The target is the small ribosomal subunit protein bS6 from an unclassified Chloroflexota bacterium. The site covers part of its β-sheet, with neighboring loops and one side of a helix. The binder is a nanobody, numbered sequentially along its chain. Every structure and every effect on binding described here is computed, not measured.

Target sequence: MANRPYELMYLIQPGADEERLGAVSERIQSTITSLGGAVQKVVPPVRRRLAYEIGRHREGQYQVMEFTLPTEQARELDRTIKLTEDILRHLVVRRDGSKKEG

Starting nanobody: QLQLVESGGGLVQAGGSLRLSCTASGRALLMGWFRQGPGKEREFVARIFFATGVTYYADSVKGRFTISRDNAKNTLYLQMNSLKSEDTAVYYCAAGAESGHVDENDFPSWGKGTRVTVSS

This is the structural model for those sequences.
Amino acid sequence: MANRPYELMYLIQPGADEERLGAVSERIQSTITSLGGAVQKVVPPVRRRLAYEIGRHREGQYQVMEFTLPTEQARELDRTIKLTEDILRHLVVRRDGSKKEG
Amino acid sequence: QLQLVESGGGLVQAGGSLRLSCTASGRALLMGWFRQGPGKEREFVARIFFATGVTYYADSVKGRFTISRDNAKNTLYLQMNSLKSEDTAVYYCAAGAESGHVDENDFPSWGKGTRVTVSS
């Protein structure tokens, strides 16, 4: 019913250049907005050593976004991300930790 | 589906500390701690993206609890400091190993829990 806070983390294939990373980011942000959400924060991608290998890769590029989204749209966002070729792994996580409003 | 085994619970005085552990049968993308106090609904405590170490905490535990992991051992930790009587609960480990959508109360895998009792 109401918009809820979410966090998205995704792992981008290591071969993607800066332009491809930006395009993926912009498409995800546009998808969030089109589903009635609002992007709160986009952390620039960082290259980090993987805690375990994915295929033969030992490094990957991660990006994190914080956003709000109608809860009924989380499955649709998840589905759209699953279809995005450059994304190797992702998690859409609801942030329901108790934040007291000011 | 991962098997999760918690340990480290016990009786501790208010103001004290405990460290909980949870060993997973395999690798996870996300792990977290939840708790259920007497007569209450289960509530979120903290979670960590296992590959990156990025964390998120419930407001009620920020500054007092620290979530961490040891990737080599597939083990999740919760360091609980400055314990209060309201922290008395069964603490559950939870995990997700696959890409997707994870709801706070609907992780794919759960442990059986470890009891923490904080006495005054």

On the sheet, target M9, L91 and V93 offer a hydrophobic surface, with E7, Y62 and R89 nearby. Binder L29, L30 and F49 cover this face, and binder R27 and A28 meet the target loop at Y52. Binder G100 and V102 hydrogen-bond, backbone to backbone, with the target strand running from H90 to R94. Each step is made on the reference, the best design so far, which at first is the starting nanobody.

Step 1 is H101→V. Binder H101 rests against target A74, D78 and V92, with a backbone hydrogen bond to D78. The change is predicted to be neutral, and the reference stays. Valine keeps contact with A74 and D78 but gives up the hydrogen bond, suggesting that a small nonpolar group serves about as well as histidine beside this helix.

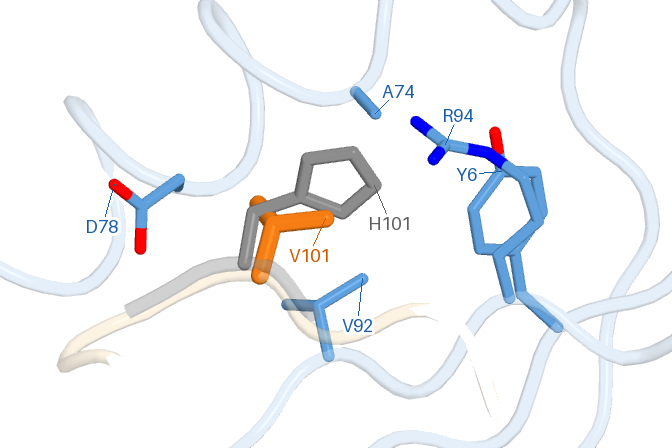
H101→V beside target Y6, A74, D78, V92 and R94, with the old side chain gray, the new one orange and target residues blue. Each close-up shows one of several predicted models, with close polar atoms joined by dashes; the description keeps to bonds found in a majority of the models.

Step 2, R47→H, replaces an arginine that forms a salt bridge with target E7, touches V93 and lies near the like-charged R95. The variant underperforms in silico. The model cannot place it on the target with confidence, so its contacts are unknown. Histidine is shorter and mostly uncharged, and probably cannot maintain the pairing with E7.

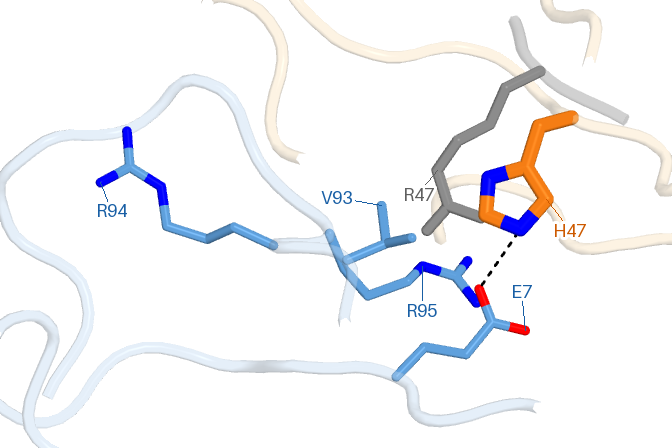
R47→H, shown with target E7, V93, R94 and R95.

Step 3 makes F50→V, where the binder's phenylalanine only grazes target A51. This is predicted to boost binding, and the variant becomes the reference. V50 lies against target Y52. Elsewhere, binder E104 gains a backbone hydrogen bond with target R94, while binder F49 loses target V93. The smaller side chain may fit more easily beside the target loop.

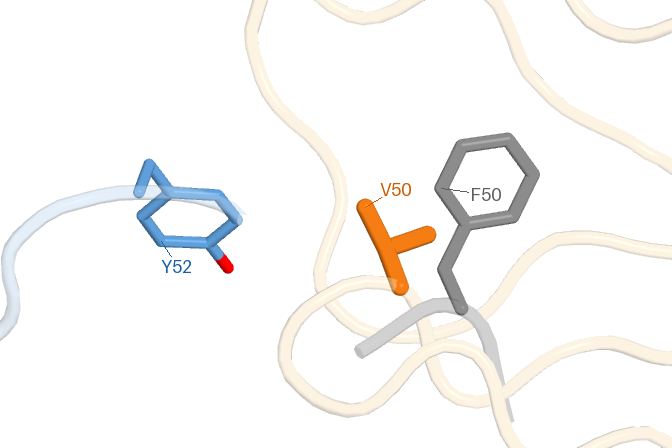
F50→V next to target Y52.

Step 4 repeats H101→V with V50 in place. Here the histidine touches target A74 and V92. By the score, the variant is level with the reference, and it is not kept. Valine contacts both residues and also target D78, but binder S99 loses its hydrogen bond to target H90, and binder F49 and V50 lose some packing. These shifts may cancel out.

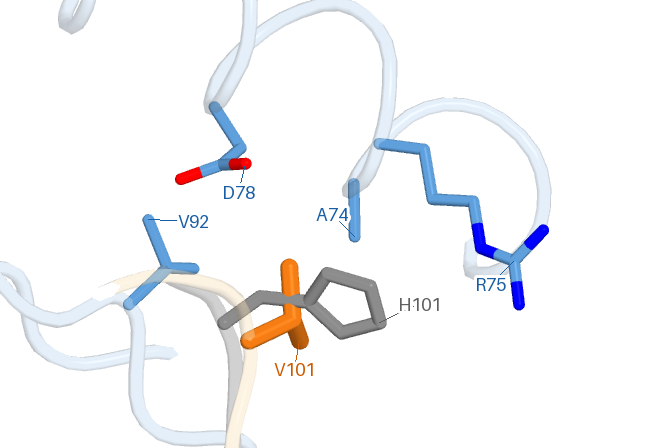
H101→V among target A74, R75, D78 and V92.

Step 5 tries V54→F at a binder valine that leans on target Y62. The change is predicted to be deleterious. Phenylalanine reaches target V64 as well as Y62, yet binder A51 loses its backbone bond with target A51, and binder L30 and V50 part from target L91 and Y52, respectively. Making room for the ring seems to disturb the surrounding interface.

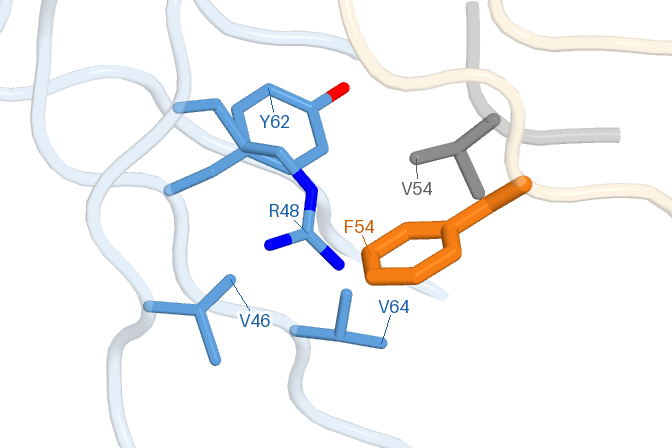
V54→F with target V46, R48, Y62 and V64.

Step 6 is G100→R, at the glycine whose backbone pairs with target H90 and V92. It is predicted to destabilize the complex. Arginine merely brushes target D78 and H90 through V92, and the pairing at this position disappears. Binder E104 also loses its hold on target R94, R95 and D96. A long side chain probably pushes the binder loop off the strand.

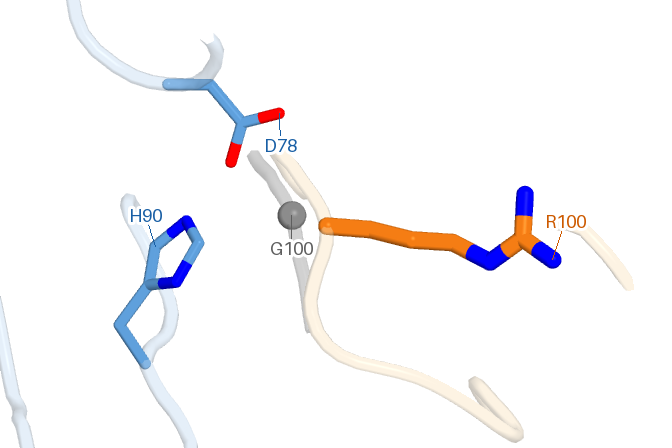
G100→R near target D78 and H90.

Step 7 combines V50→L and T52→E. Binder V50 touches target Y52, and binder T52 touches target R48 and Y62. The pair is inferior by the score. Leucine retains Y52, while glutamate makes a backbone hydrogen bond to target R48, meets L50 and forms a salt bridge with R89. The binder shifts on the target, which may outweigh the new charge pair, though neither change can be blamed alone.

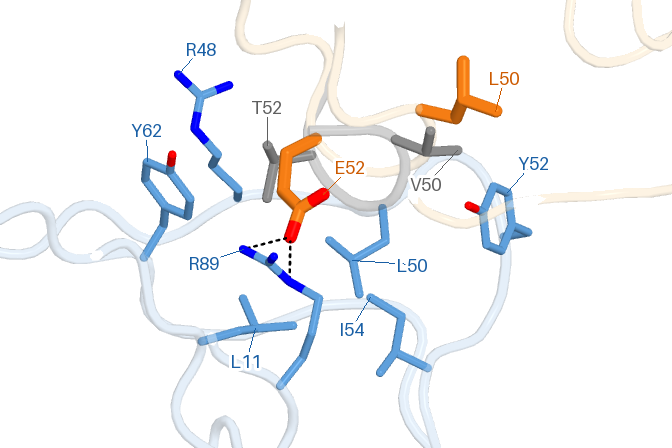
V50→L and T52→E amid target L11, R48, L50, Y52, I54, Y62 and R89.

Step 8, S99→N, alters a serine that sits against target H90 and hydrogen-bonds to its backbone. The change is predicted to diminish binding. Asparagine preserves that bond, adds another to H90 and touches target R89, so the contacts do not explain the result.

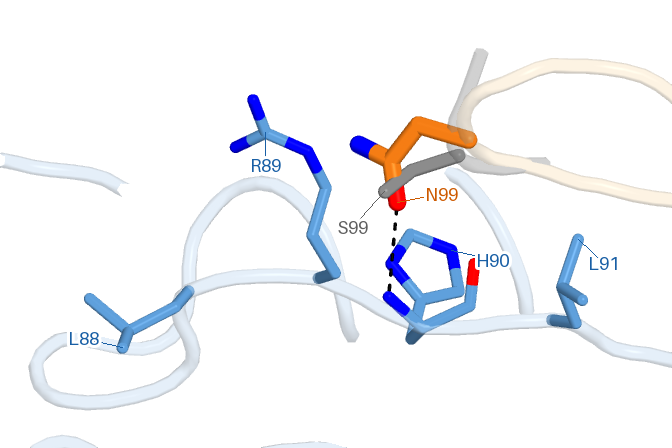
S99→N alongside target L88, R89, H90 and L91.

Step 9 pairs H101→V with V102→I. Binder H101 contacts target A74 and V92, and the backbone of binder V102 pairs with target V92 and R94. The variant outperforms the reference in silico, and both changes carry forward. V101 meets target A74 and D78, while I102 keeps the pairing and reaches target L91. Target R95 gains a hydrogen bond from binder Y56 and a salt bridge from binder E104. Since H101→V alone is neutral on this background, the gain likely comes from the larger isoleucine or from the combination.

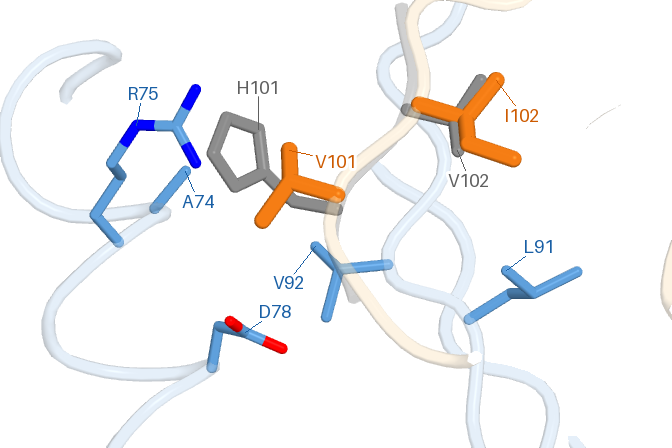
H101→V and V102→I with target A74, R75, D78, L91 and V92.

Step 10 makes T52→S, removing a methyl group from a binder residue that touches target R48 and Y62. Predicted binding is essentially unchanged, and threonine stays. Serine holds Y62 but not R48, and the bond from binder Y56 to target R95 lapses. Neither lost contact appears essential.

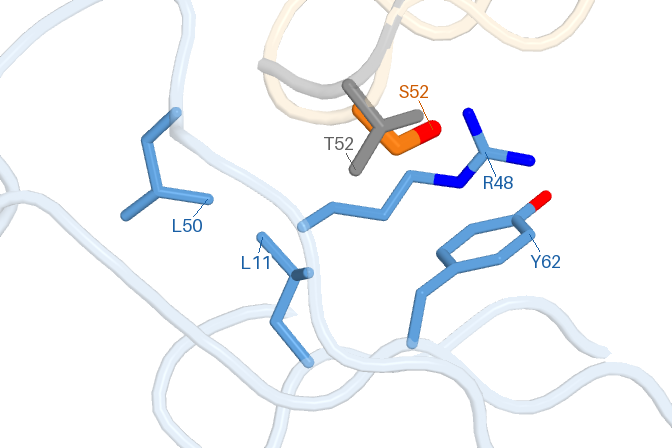
T52→S near target L11, R48, L50 and Y62.

Step 11 is V50→Y. In the current reference, this valine makes only glancing contact with target A51 and Y52. Tyrosine underperforms in silico. It settles against target A51, but binder S99 and G100 lose their hydrogen bonds to target H90, and binder F49 leaves target L91. Together with step 3, this suggests that an aromatic ring here hinders the binder's overall seating.

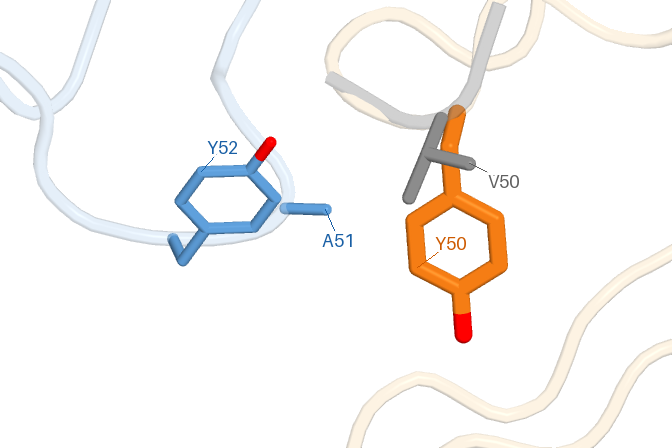
V50→Y beside target A51 and Y52.

Step 12 tries V101→F, where valine rests on target A74 and D78. The variant is inferior by the score. The ring contacts target Y6, A74, V92 and R94 but leaves D78. Binder F49 and T52 lose packing, and binder E104 loses its salt bridge. Phenylalanine may be too bulky for a space that accepts valine or histidine.

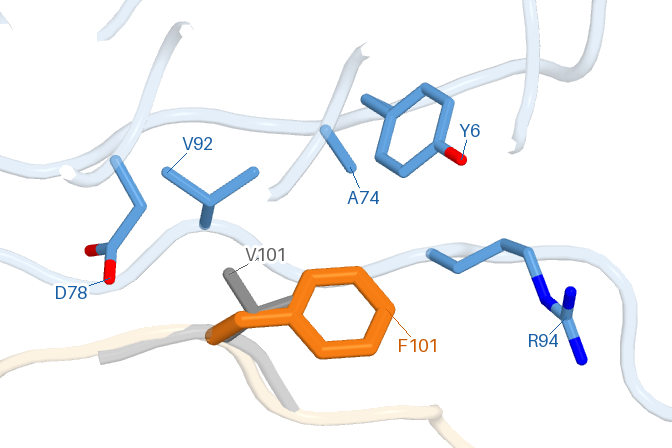
V101→F among target Y6, A74, D78, V92 and R94.

Step 13, G96→V, adds a side chain at a binder position with no consistent target contact. It is predicted to stabilize the complex and joins the reference. V96 only skims target L91, and binder Y56 and E104 lose their polar links to target R95, so the contacts offer little explanation. Valine might fill a small gap or stiffen the start of the long binding loop.

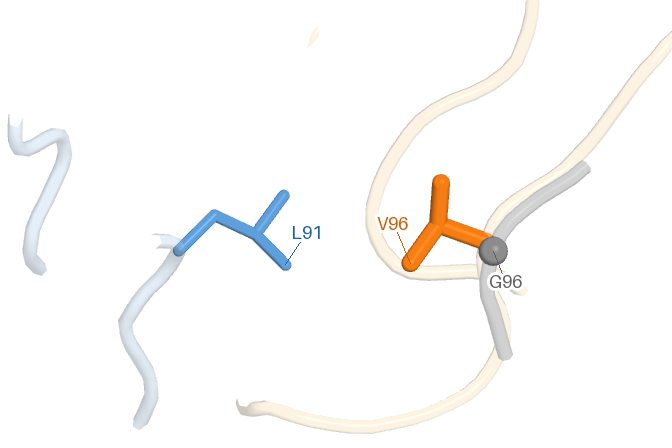
G96→V and target L91.

Step 14 makes G100→I, at the glycine still paired with the backbone of target H90 and V92. The change is predicted to diminish binding. Isoleucine retains the bond with V92 but not the one with H90. As with arginine, the likely difficulty is a lack of room where the two backbones meet.

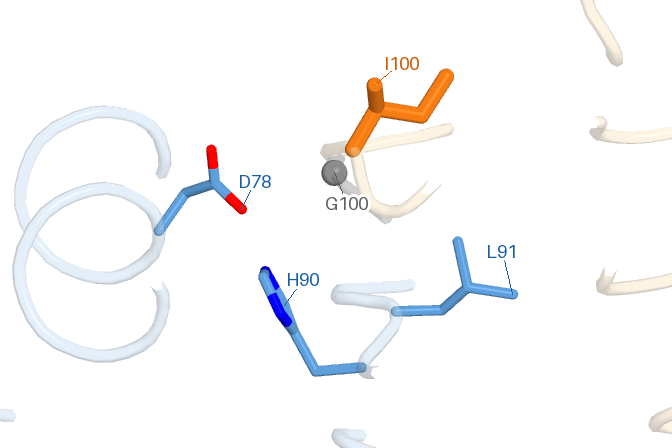
G100→I with target D78, H90 and L91.

Step 15 combines V54→T and D103→Q. Binder V54 touches target Y62, and binder D103 forms a salt bridge with target R94. Together the changes are predicted to be neutral, and neither is kept. Threonine, close to valine in shape, still meets Y62. Glutamine lies against R94 and hydrogen-bonds to it, perhaps making up for the lost charge pair.

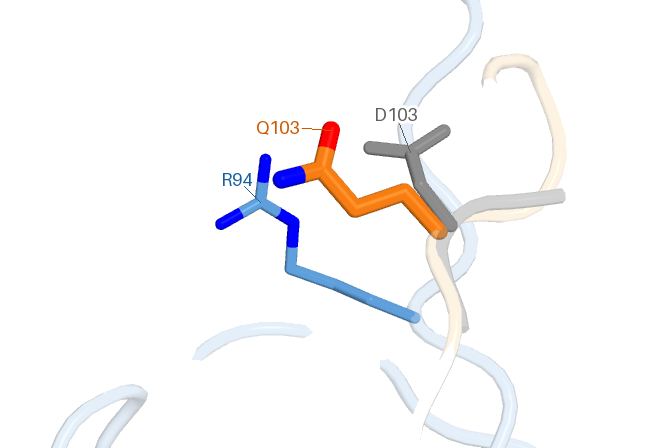
D103→Q beside target R94.

Step 16 is A51→L. Binder A51 shares a backbone hydrogen bond with target A51 and touches target Y52. The variant is neither superior nor inferior by the score, so alanine remains. Leucine keeps both interactions and extends to target L50, I54 and R89, while binder R27 and E104 gain polar contacts. There seems to be room for it, but the added contacts bring no predicted advantage.

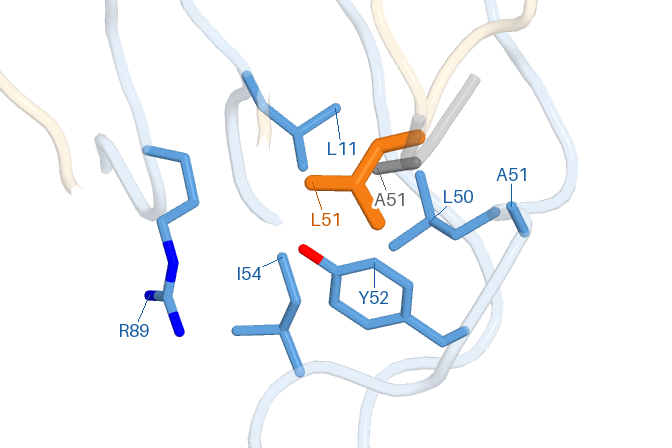
A51→L amid target L11, L50, A51, Y52, I54 and R89.

Step 17 joins S99→Q with V101→Y. The serine hydrogen-bonds to target H90, and the valine sits against target A74, D78 and V92. The pair is predicted to be deleterious. Both new residues keep those contacts, with glutamine adding target R89 and tyrosine adding target Y6 and R75. However, the binder moves, and its L29 comes away from target R89 and L91. Extra bulk at either position could be responsible, in line with steps 8 and 12.

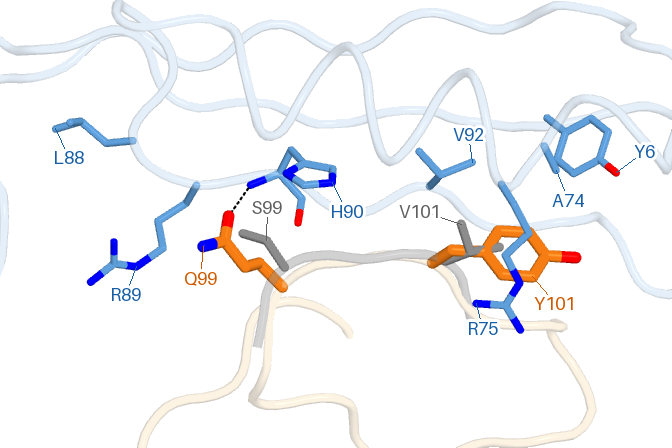
S99→Q and V101→Y with target Y6, A74, R75, L88, R89, H90 and V92.

Step 18 makes I102→V and D103→N. Binder I102 pairs with the backbone of target V92 and R94 and touches V93, while binder D103 has its salt bridge to target R94. The variant performs on a par with the reference in silico and is not adopted. Valine reproduces the isoleucine contacts, whereas asparagine scarcely reaches R94. Unless the changes offset each other, neither the extra methyl group nor the salt bridge matters much on this background.

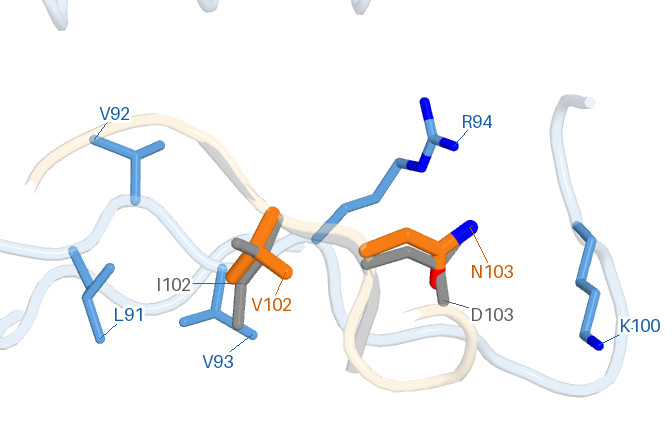
I102→V and D103→N near target L91, V92, V93, R94 and K100.

Step 19 couples A51→G with I102→V. Binder A51 holds the target loop at A51 and Y52, and binder I102 runs along target V92 to R94. The combination is predicted to destabilize the complex. Valine again preserves the strand contacts, but glycine makes a backbone hydrogen bond to target R48 instead. The binder shifts, and its F49, V50 and T52 lose target Y62, Y52 and R48, respectively. Given step 18, the flexible glycine is the likelier cause, although it is not tested alone.

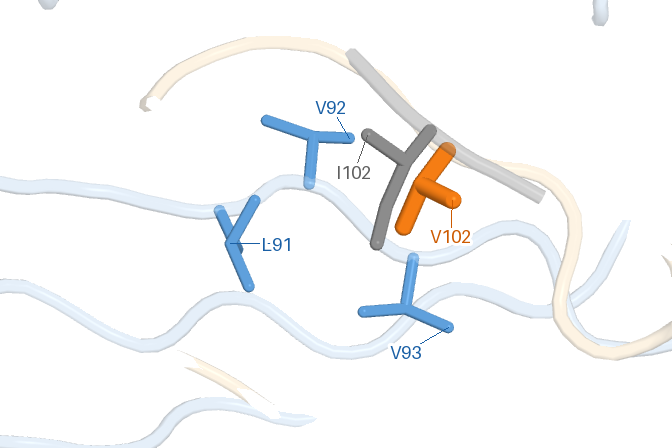
I102→V against target L91, V92 and V93.

The best design overall is the reference from step 13, carrying F50→V, G96→V, H101→V and V102→I. It outperforms the starting nanobody in silico by a wide margin, and its interface is modelled with confidence.

Final nanobody: QLQLVESGGGLVQAGGSLRLSCTASGRALLMGWFRQGPGKEREFVARIFVATGVTYYADSVKGRFTISRDNAKNTLYLQMNSLKSEDTAVYYCAAVAESGVIDENDFPSWGKGTRVTVSS

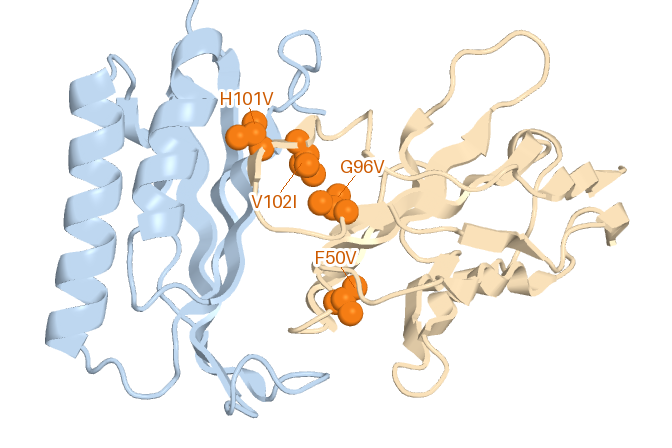
The whole final complex, with the target pale blue, the binder pale orange and side chains that differ from the start as orange spheres.

For this target, the predictions favor a binder loop that pairs its backbone with the target strand from H90 to R94. In the binder, that means a small serine at 99, glycine at 100, a modest side chain such as valine at 101 facing the helix, and a β-branched hydrophobic residue at 102. Valine is preferred over glycine at 96, while 103 appears to accept neutral polar residues as well as aspartate.

Across the sheet, the favored design covers target M9 and L91 with binder L29, L30 and F49, although these positions are not varied, and keeps binder R47 opposite target E7. Near the target loop and Y62, compact binder residues suffice: valine at 50, alanine at 51 (where leucine also fits), threonine or serine at 52, and valine or probably threonine at 54.

The predictions disfavor histidine at binder position 47, aromatic rings at 50 and 54, larger residues at 99 and 100, and phenylalanine at 101. Leucine at 50, glycine at 51, glutamate at 52 and tyrosine at 101 are suspect, but appear only in paired changes. Several bulky replacements gain local contacts while losing others across the interface, so the preferred side chain is generally one that fits without disturbing the backbone pairing or the packing on the sheet.